Researcher: How does a binder grip a helical surface crowded with acidic side chains, with only a small hydrophobic patch among them? The target is a DC-UbP/UBTD2 N-terminal domain-containing protein from malvids.

Target: MGCSSSTAKAEGRKEKIRRPKSWKHPQPISRAELTQMREEFWDTAPHYGGKKEIWDALRAAAEEEDLSLAQTIIESAGVIVHNNDLTICYDEKGSKYELPKYVLRDPSNLIRTK

Starting minibinder: NEQEERDRRVAHQTRLATALLPEVRRRRAALGADSKGPVSERTLRFLLRLVPSRRAYIEARAQ

Here is the predicted structure of the unmutated complex.
């Protein structure tokens, strides 16, 4: 049973976004490797669903260091944030957008030479 | 109703993006990036695409 007790009264709740918690890649990786992983994600994910405009907004927000700017980008596109760390988002039609942490935050063991 | 709510949301979203665009342009033109880093070109390109698209929607709805 248990249905109905969850209400939509949380609509309009303004939750501040954040980046995922610090994480380590199984192996130290270079900036070039991380960039390639990110490019592959952004090039591939839209082929499996969702709207291009929303994917574009998510990428712009993911790449901005200024979280208040990223927040405004998300809001202006009509993205609904499920997890405040941006790993799960929806559009107004209910399509789900999942972002891996590696597009949202550099790993703590990134190789920084060069 | 649902259409009116959608139109209000789009109008609100359009106002946010429109207000943000000149600030993004100004921050991208500045040298000596601030402590939060420069605003990306991707953000500027996204806003330049989003704002006209949303205004066209609003204008079509007004007819």
């Amino acid at each position: 049973m248990g249905c109905s007790s969850s209400t939509a009264k949380a609509e309009g709740r303004k939750e501040k976004i954040r980046r995922p918690k610090s994480w380590k890649h199984p192996q130290p990786i270079s900036r070039a490797e991380l960039t390639q992983m990110r490019e592959e994600f952004w090039d591939t994910a839209p082929h499996y669903g969702g709207k291009k405009e929303i994917w574009d907004a998510l990428r712009a927000a993911a790449e901005e260091e200024d979280l208040s700017l990223a927040q405004t980008i998300i809001e202006s596109a009509g993205v609904i944030v499920h997890n405040n760390d941006l790993t799960i988002c929806y559009d107004e039609k209910g399509s789900k957008y999942e972002l891996p942490k590696y597009v949202l935050r550099d790993p703590s063991n990134l190789i920084r030479t060069k | 109703n649902e259409q009116e709510e959608r139109d209000r949301r789009v109008a609100h979203q359009t106002r946010l993006a429109t207000a943000l665009l000149p600030e993004v342009r100004r921050r991208r033109a500045a040298l000596g990036a601030d402590s939060k880093g420069p605003v990306s070109e991707r953000t500027l390109r996204f806003l330049l695409r989003l704002v006209p698209s949303r205004r066209a929607y609003i204008e079509a709805r007004a007819q």

Modeller: This binder uses two helices and their connecting loop. Every structure and outcome here is predicted, not measured. Each design is made from, and compared with, the best design so far.

Researcher: In the binder's first helix, Q13 packs against target S76 and hydrogen-bonds to target E92. What does Q13H do?

Modeller: Predicted affinity decreases sharply, and no reliable pose emerges. Histidine's ring probably cannot reproduce glutamine's hydrogen-bond geometry.

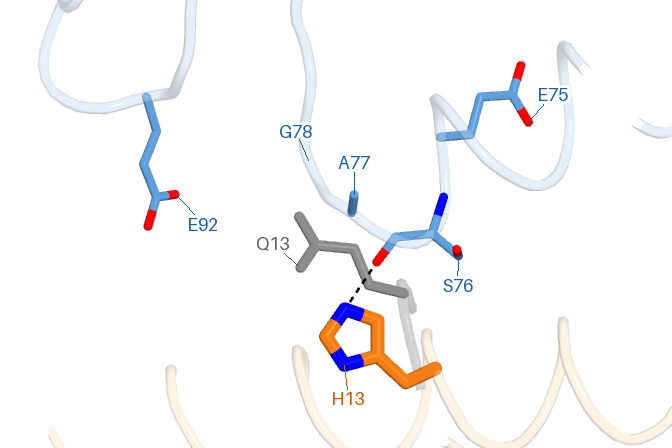
Q13H near target S76 and E92, with the old side chain gray, the new one orange and target residues blue. Dashes in these pictures mark polar contacts in a single prediction; the text follows the consensus of the predictions, so the two can differ.

Researcher: Q13E/A17Q changes that glutamine and, one turn along, an alanine that grazes target S76.

Modeller: The design is far inferior by the score, its placement uncertain. Glutamate may repel target E92, though either edit could be responsible.

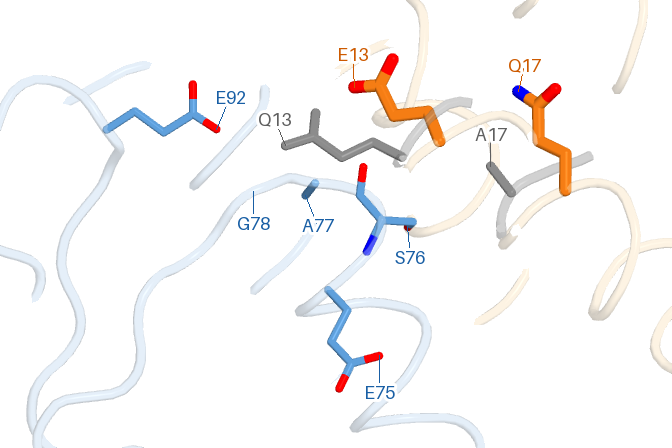
Q13E/A17Q on the earlier pose, near target S76 and E92.

Researcher: And V39L/R42Q? The loop valine rests on target L69. The second-helix arginine lies against target A60 and like-charged R59, and salt-bridges target E63.

Modeller: Predicted affinity decreases greatly, with no dependable complex. Losing the bridge may hurt, but so might the larger leucine.

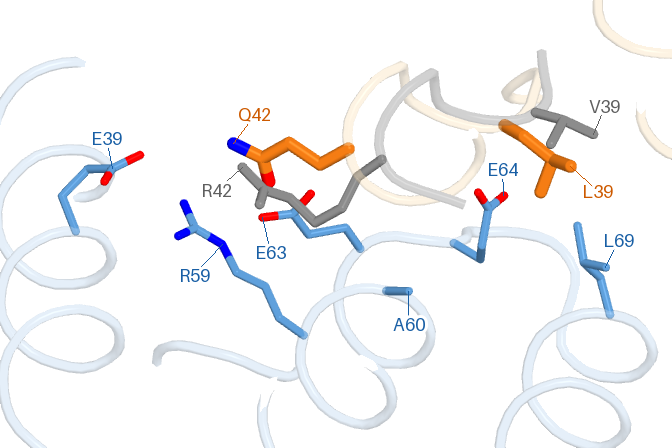
V39L/R42Q on the earlier pose, near target R59, E63 and L69.

Researcher: Q13F/L50Y replaces the glutamine bonded to target E92 and a second-helix leucine lying against target E53 and S76.

Modeller: By the score it is much inferior, and the binder cannot be placed reliably. Either aromatic ring might crowd the surface around target S76.

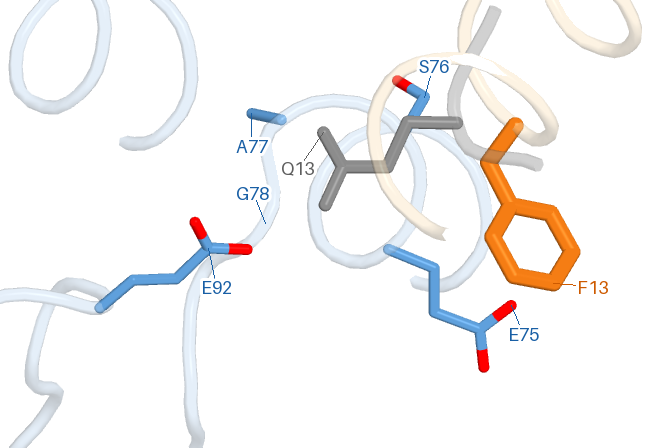
Q13F on the earlier pose, near target S76 and E92.

Researcher: R42K/T43R replaces the arginine bridging target E63 and the adjacent threonine, which hydrogen-bonds to target E64 and touches target I73.

Modeller: A large decrease in predicted affinity follows, with contacts unresolved. Arginine may be too large for threonine's place, or lysine may bridge less well.

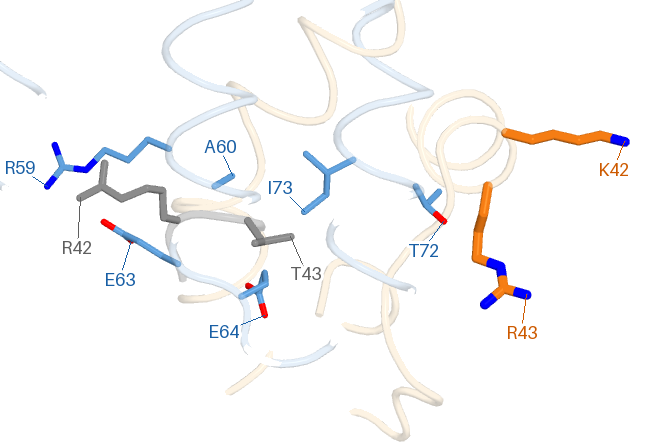
R42K/T43R on the earlier pose, near target E63, E64 and I73.

Researcher: What about K36H/T43H? The loop lysine only brushes target E65 and D66, while the threonine holds target E64.

Modeller: It is far inferior by the score and has no trustworthy pose. I suspect the loss of threonine's compact hydrogen-bonding group, but neither edit is isolated.

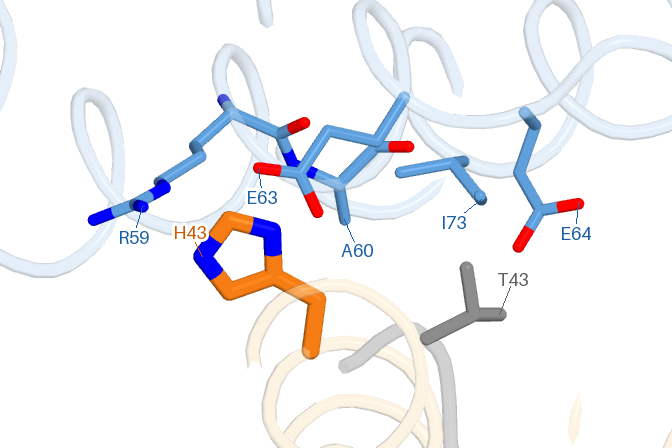
T43H on the earlier pose, near target E64 and I73.

Researcher: A17V alone enlarges the alanine that grazes target S76.

Modeller: Predicted affinity decreases steeply, leaving the docking uncertain. So light a contact explains little, though branched valine may lack room and is less suited to helices.

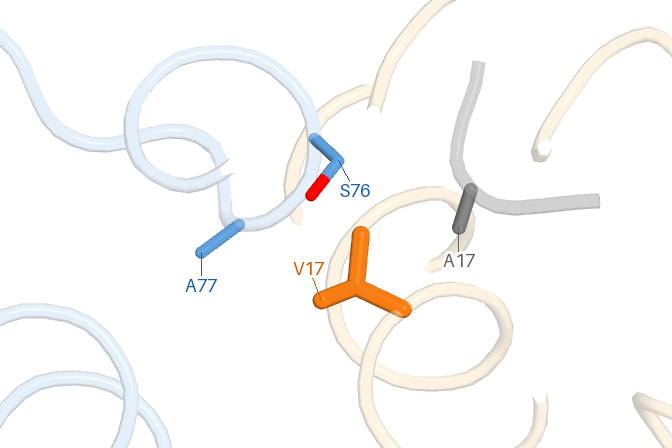
A17V on the earlier pose, near target S76 and A77.

Researcher: R42V removes the positive charge beside target R59 and E63. What follows?

Modeller: A much inferior design by the score, with no settled arrangement. The salt bridge and arginine's long packing surface probably outweigh any repulsion from target R59.

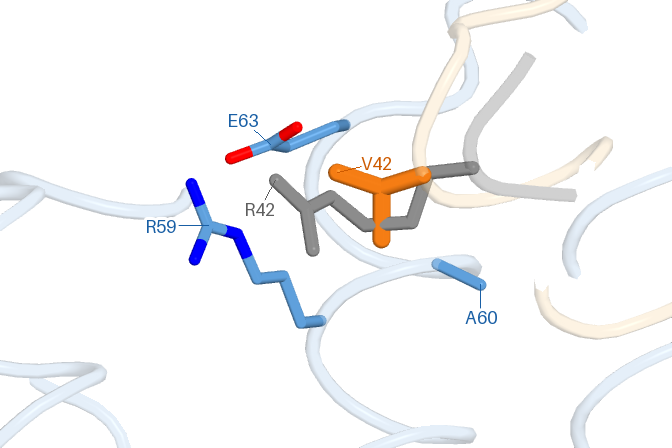
R42V near target R59, A60 and E63.

Researcher: F46Y adds a hydroxyl to the second-helix ring that sits on target D56, A57 and I73.

Modeller: Predicted affinity decreases greatly, and the new contacts cannot be read. The hydroxyl may be costly to bury in this partly nonpolar spot.

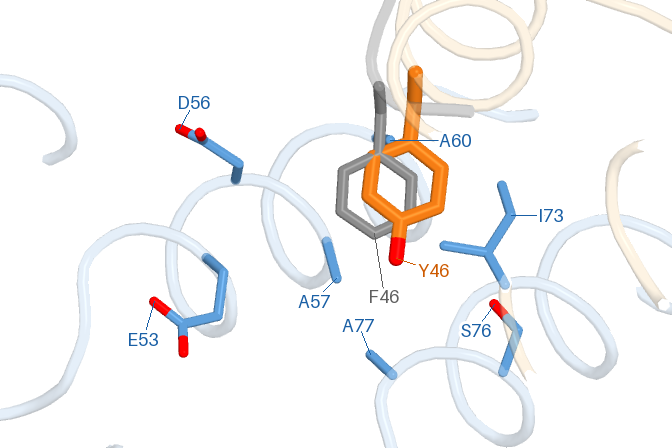
F46Y near target D56, A57 and I73.

Researcher: L20T/L50Y changes a first-helix leucine on target L69 and T72, plus the leucine on target E53 and S76.

Modeller: The pair is far inferior by the score, without a credible pose. Threonine may cover too little hydrophobic surface, tyrosine may be too bulky, or both.

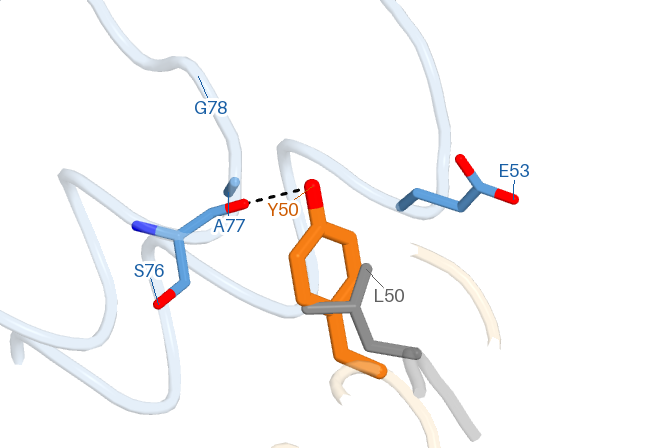
L50Y near target E53, S76 and A77.

Researcher: Q13L puts a nonpolar side chain where glutamine meets target S76 and E92.

Modeller: Predicted affinity decreases sharply, and the binding mode is unclear. Leucine is similar in size but lacks the amide, suggesting that the hydrogen bond matters.

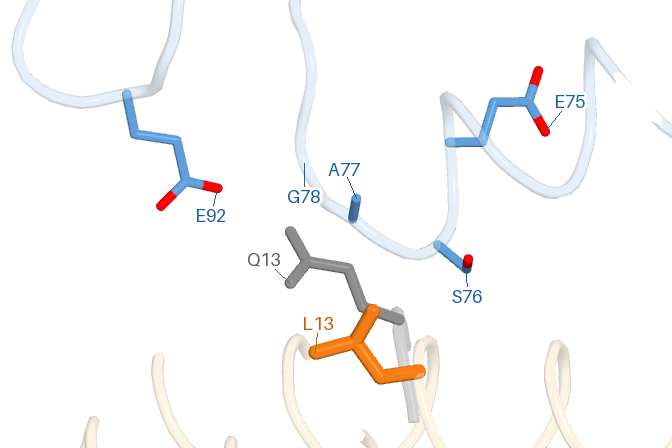
Q13L on the earlier pose, near target S76 and E92.

Researcher: How does R27G fare? That first-helix arginine forms a salt bridge with target D66.

Modeller: It is much inferior by the score, with no reliable placement. Glycine cannot bridge and may also loosen the helix. The starting sequence remains the best design so far.

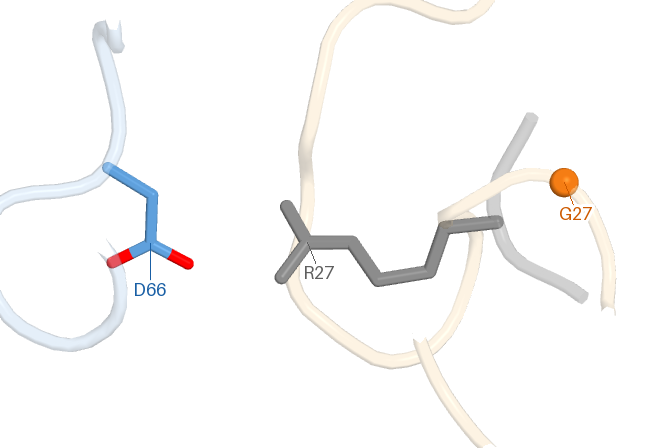
R27G near target D66.

Researcher: R54K changes a second-helix arginine that salt-bridges target E53 and hydrogen-bonds to the backbone of target S76 and A77.

Modeller: Predicted affinity increases, and R54K is carried forward. Lysine only skims those same residues, so the contacts do not explain the gain.

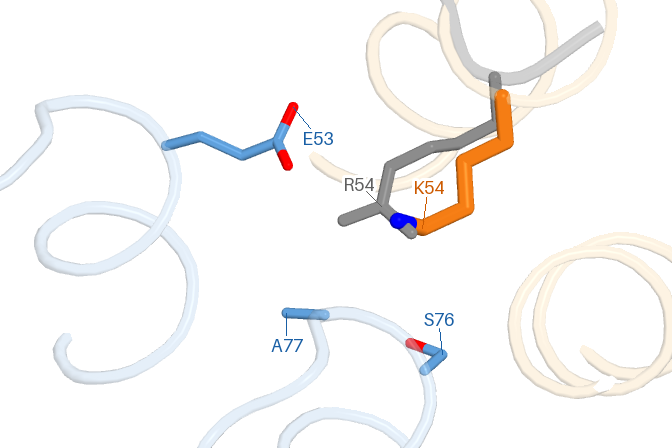
R54K near target E53, S76 and A77.

Researcher: P22A replaces a first-helix proline that has no lasting contact with the target.

Modeller: This is superior by the score and is kept. Alanine makes no steady contact either, but binder L20 now also reaches target I73. Proline disrupts helical hydrogen bonding, so removing it probably lets the helix seat better.

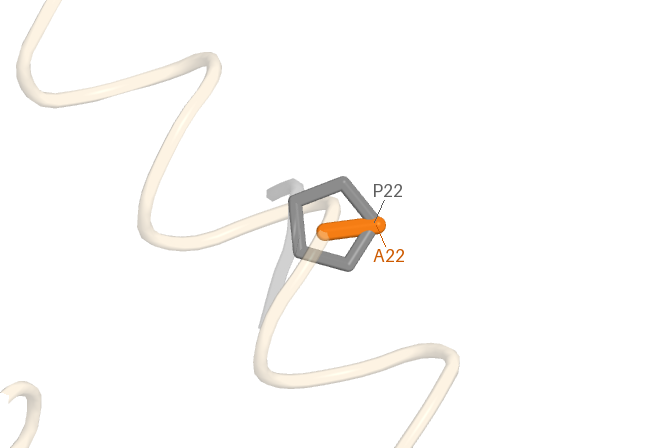
P22A, with no target residue close enough to draw.

Researcher: And T43M/K54M? The threonine bonds to target E64 and packs against it and target I73. The lysine lightly touches target S76 and A77.

Modeller: Predicted affinity decreases greatly, and the pose is indeterminate. The methionines remove a hydroxyl and a positive charge, either of which may matter on this acidic surface.

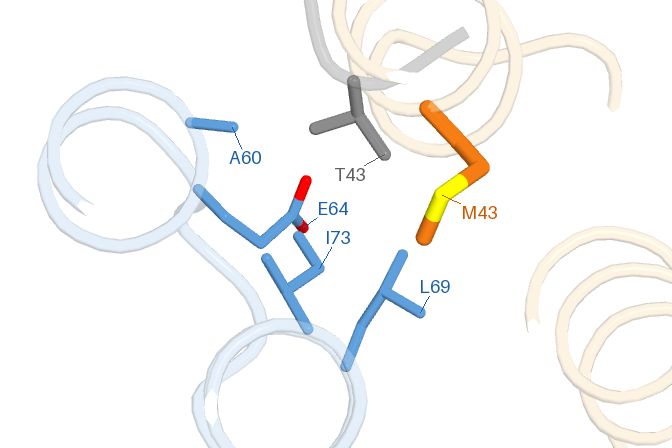
T43M near target E64 and I73.

Researcher: L16Y/L20Q changes two first-helix leucines, one on target E75 and S76, the other on target L69, T72 and I73.

Modeller: The result is far inferior by the score, with no dependable interface. Polar glutamine probably suits the hydrophobic patch poorly, though tyrosine's bulk could contribute.

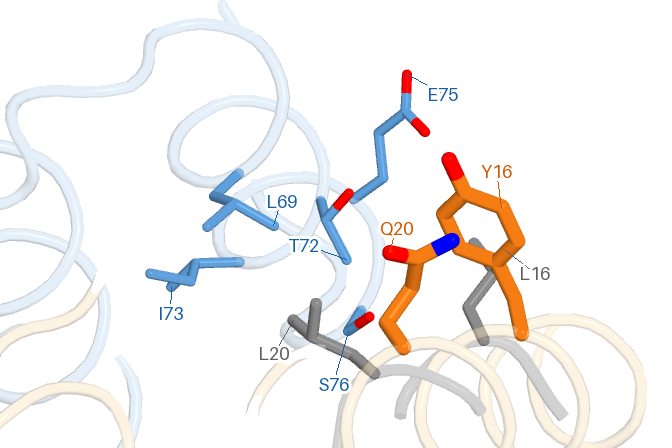
L16Y/L20Q near target L69, I73, E75 and S76.

Researcher: P38A/V39P shifts a proline along the loop. Binder P38 grazes target E64 and L69, and binder V39 rests on target L69.

Modeller: Predicted affinity increases, so both edits stay. The new proline keeps the packing on target L69, while the alanine has no steady contact. Binder S53 gains a hydrogen bond to target E53, and binder R42 loses packing against target E63. The pair may set a more favorable loop shape.

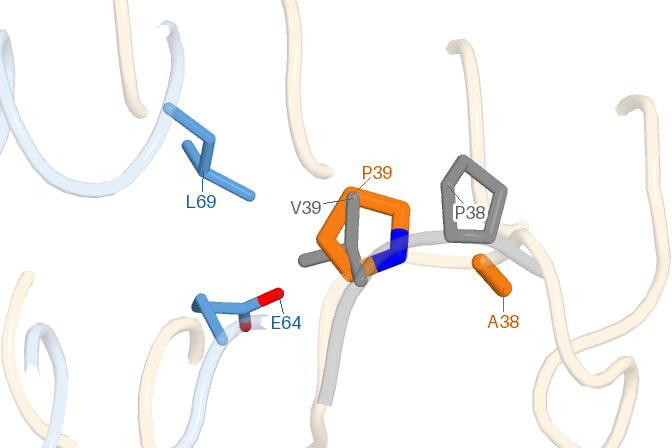
P38A/V39P near target E64 and L69.

Researcher: V24A/L50V shrinks a first-helix valine that brushes target L69 and the leucine now covering target E53, S76 and A77.

Modeller: It is much inferior by the score. Binder A24 has no steady contact, and V50 retains only target E53. Binder K54 gains a bridge to target E53 and R42 packs against target E63 again, but binder R6 loses its bridge to target E92, and S53 its hydrogen bond. Reduced packing at either edited position is a plausible cause.

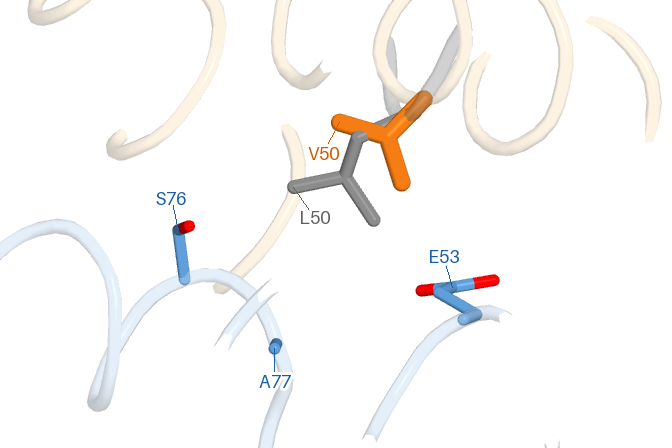
L50V near target E53, S76 and A77.

Researcher: R27N/F46Y alters the arginine bridging target D66 and the ring on target D56, A57 and I73.

Modeller: Predicted affinity decreases steeply. Asparagine loses the bridge, while tyrosine keeps the ring's partners. Binder R42 regains packing on target E63, but binder R6, L50 and S53 lose contacts with target E92, S76 and E53, respectively. Both edits may contribute, as F46Y alone is unfavorable in the starting design.

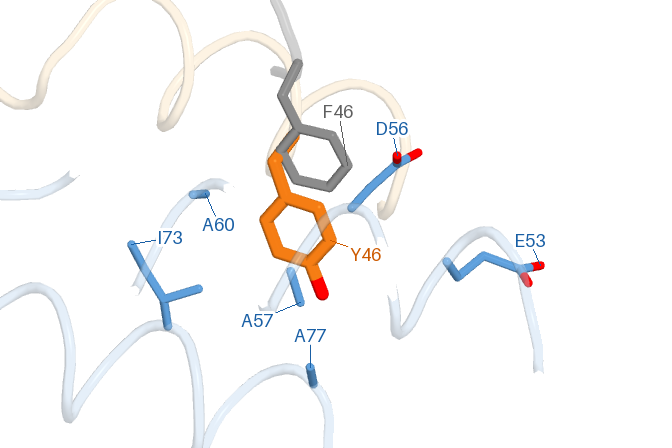
F46Y near target D56, A57 and I73.

Researcher: Which design is best overall?

Modeller: The one carrying P22A/P38A/V39P/R54K. It is far superior to the start by the score, and its interface is confidently predicted.

Final minibinder: NEQEERDRRVAHQTRLATALLAEVRRRRAALGADSKGAPSERTLRFLLRLVPSKRAYIEARAQ

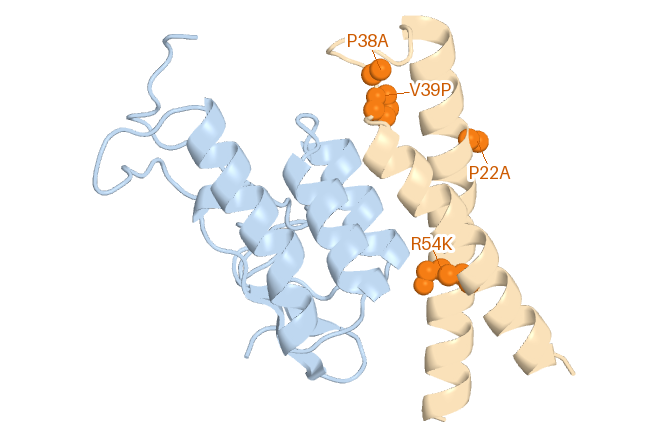
The final complex, with the target pale blue, the binder pale orange and the side chains of P22A/P38A/V39P/R54K as orange spheres.

Researcher: What does this target want from a binder?

Modeller: The predictions favor a closely fitted nonpolar center. Binder L20 and P39 cover target L69, F46 sits on target A57 and I73, and L16 and L50 pack around target S76.

Around that center, they favor positive and hydrogen-bonding side chains facing the acids. Binder R6 and R9 pair with target E92, R27 with target D66, R42 with target E63, and R49 with target D56. Binder Q13 bonds to target E92, S40 and T43 to target E64, and S53 to target E53. Several of these roles rest on modelled contacts or paired edits alone.

In the binder, the predictions also prefer lysine to arginine at 54, alanine to proline at 22, and the loop proline at 39 instead of 38. They disfavor replacing Q13, stripping the charge from R27 or R42, enlarging A17 and adding a hydroxyl to F46. Less certainly, since those edits come in pairs, they argue against bulk at 43 and against changing the size or polarity of the interface leucines.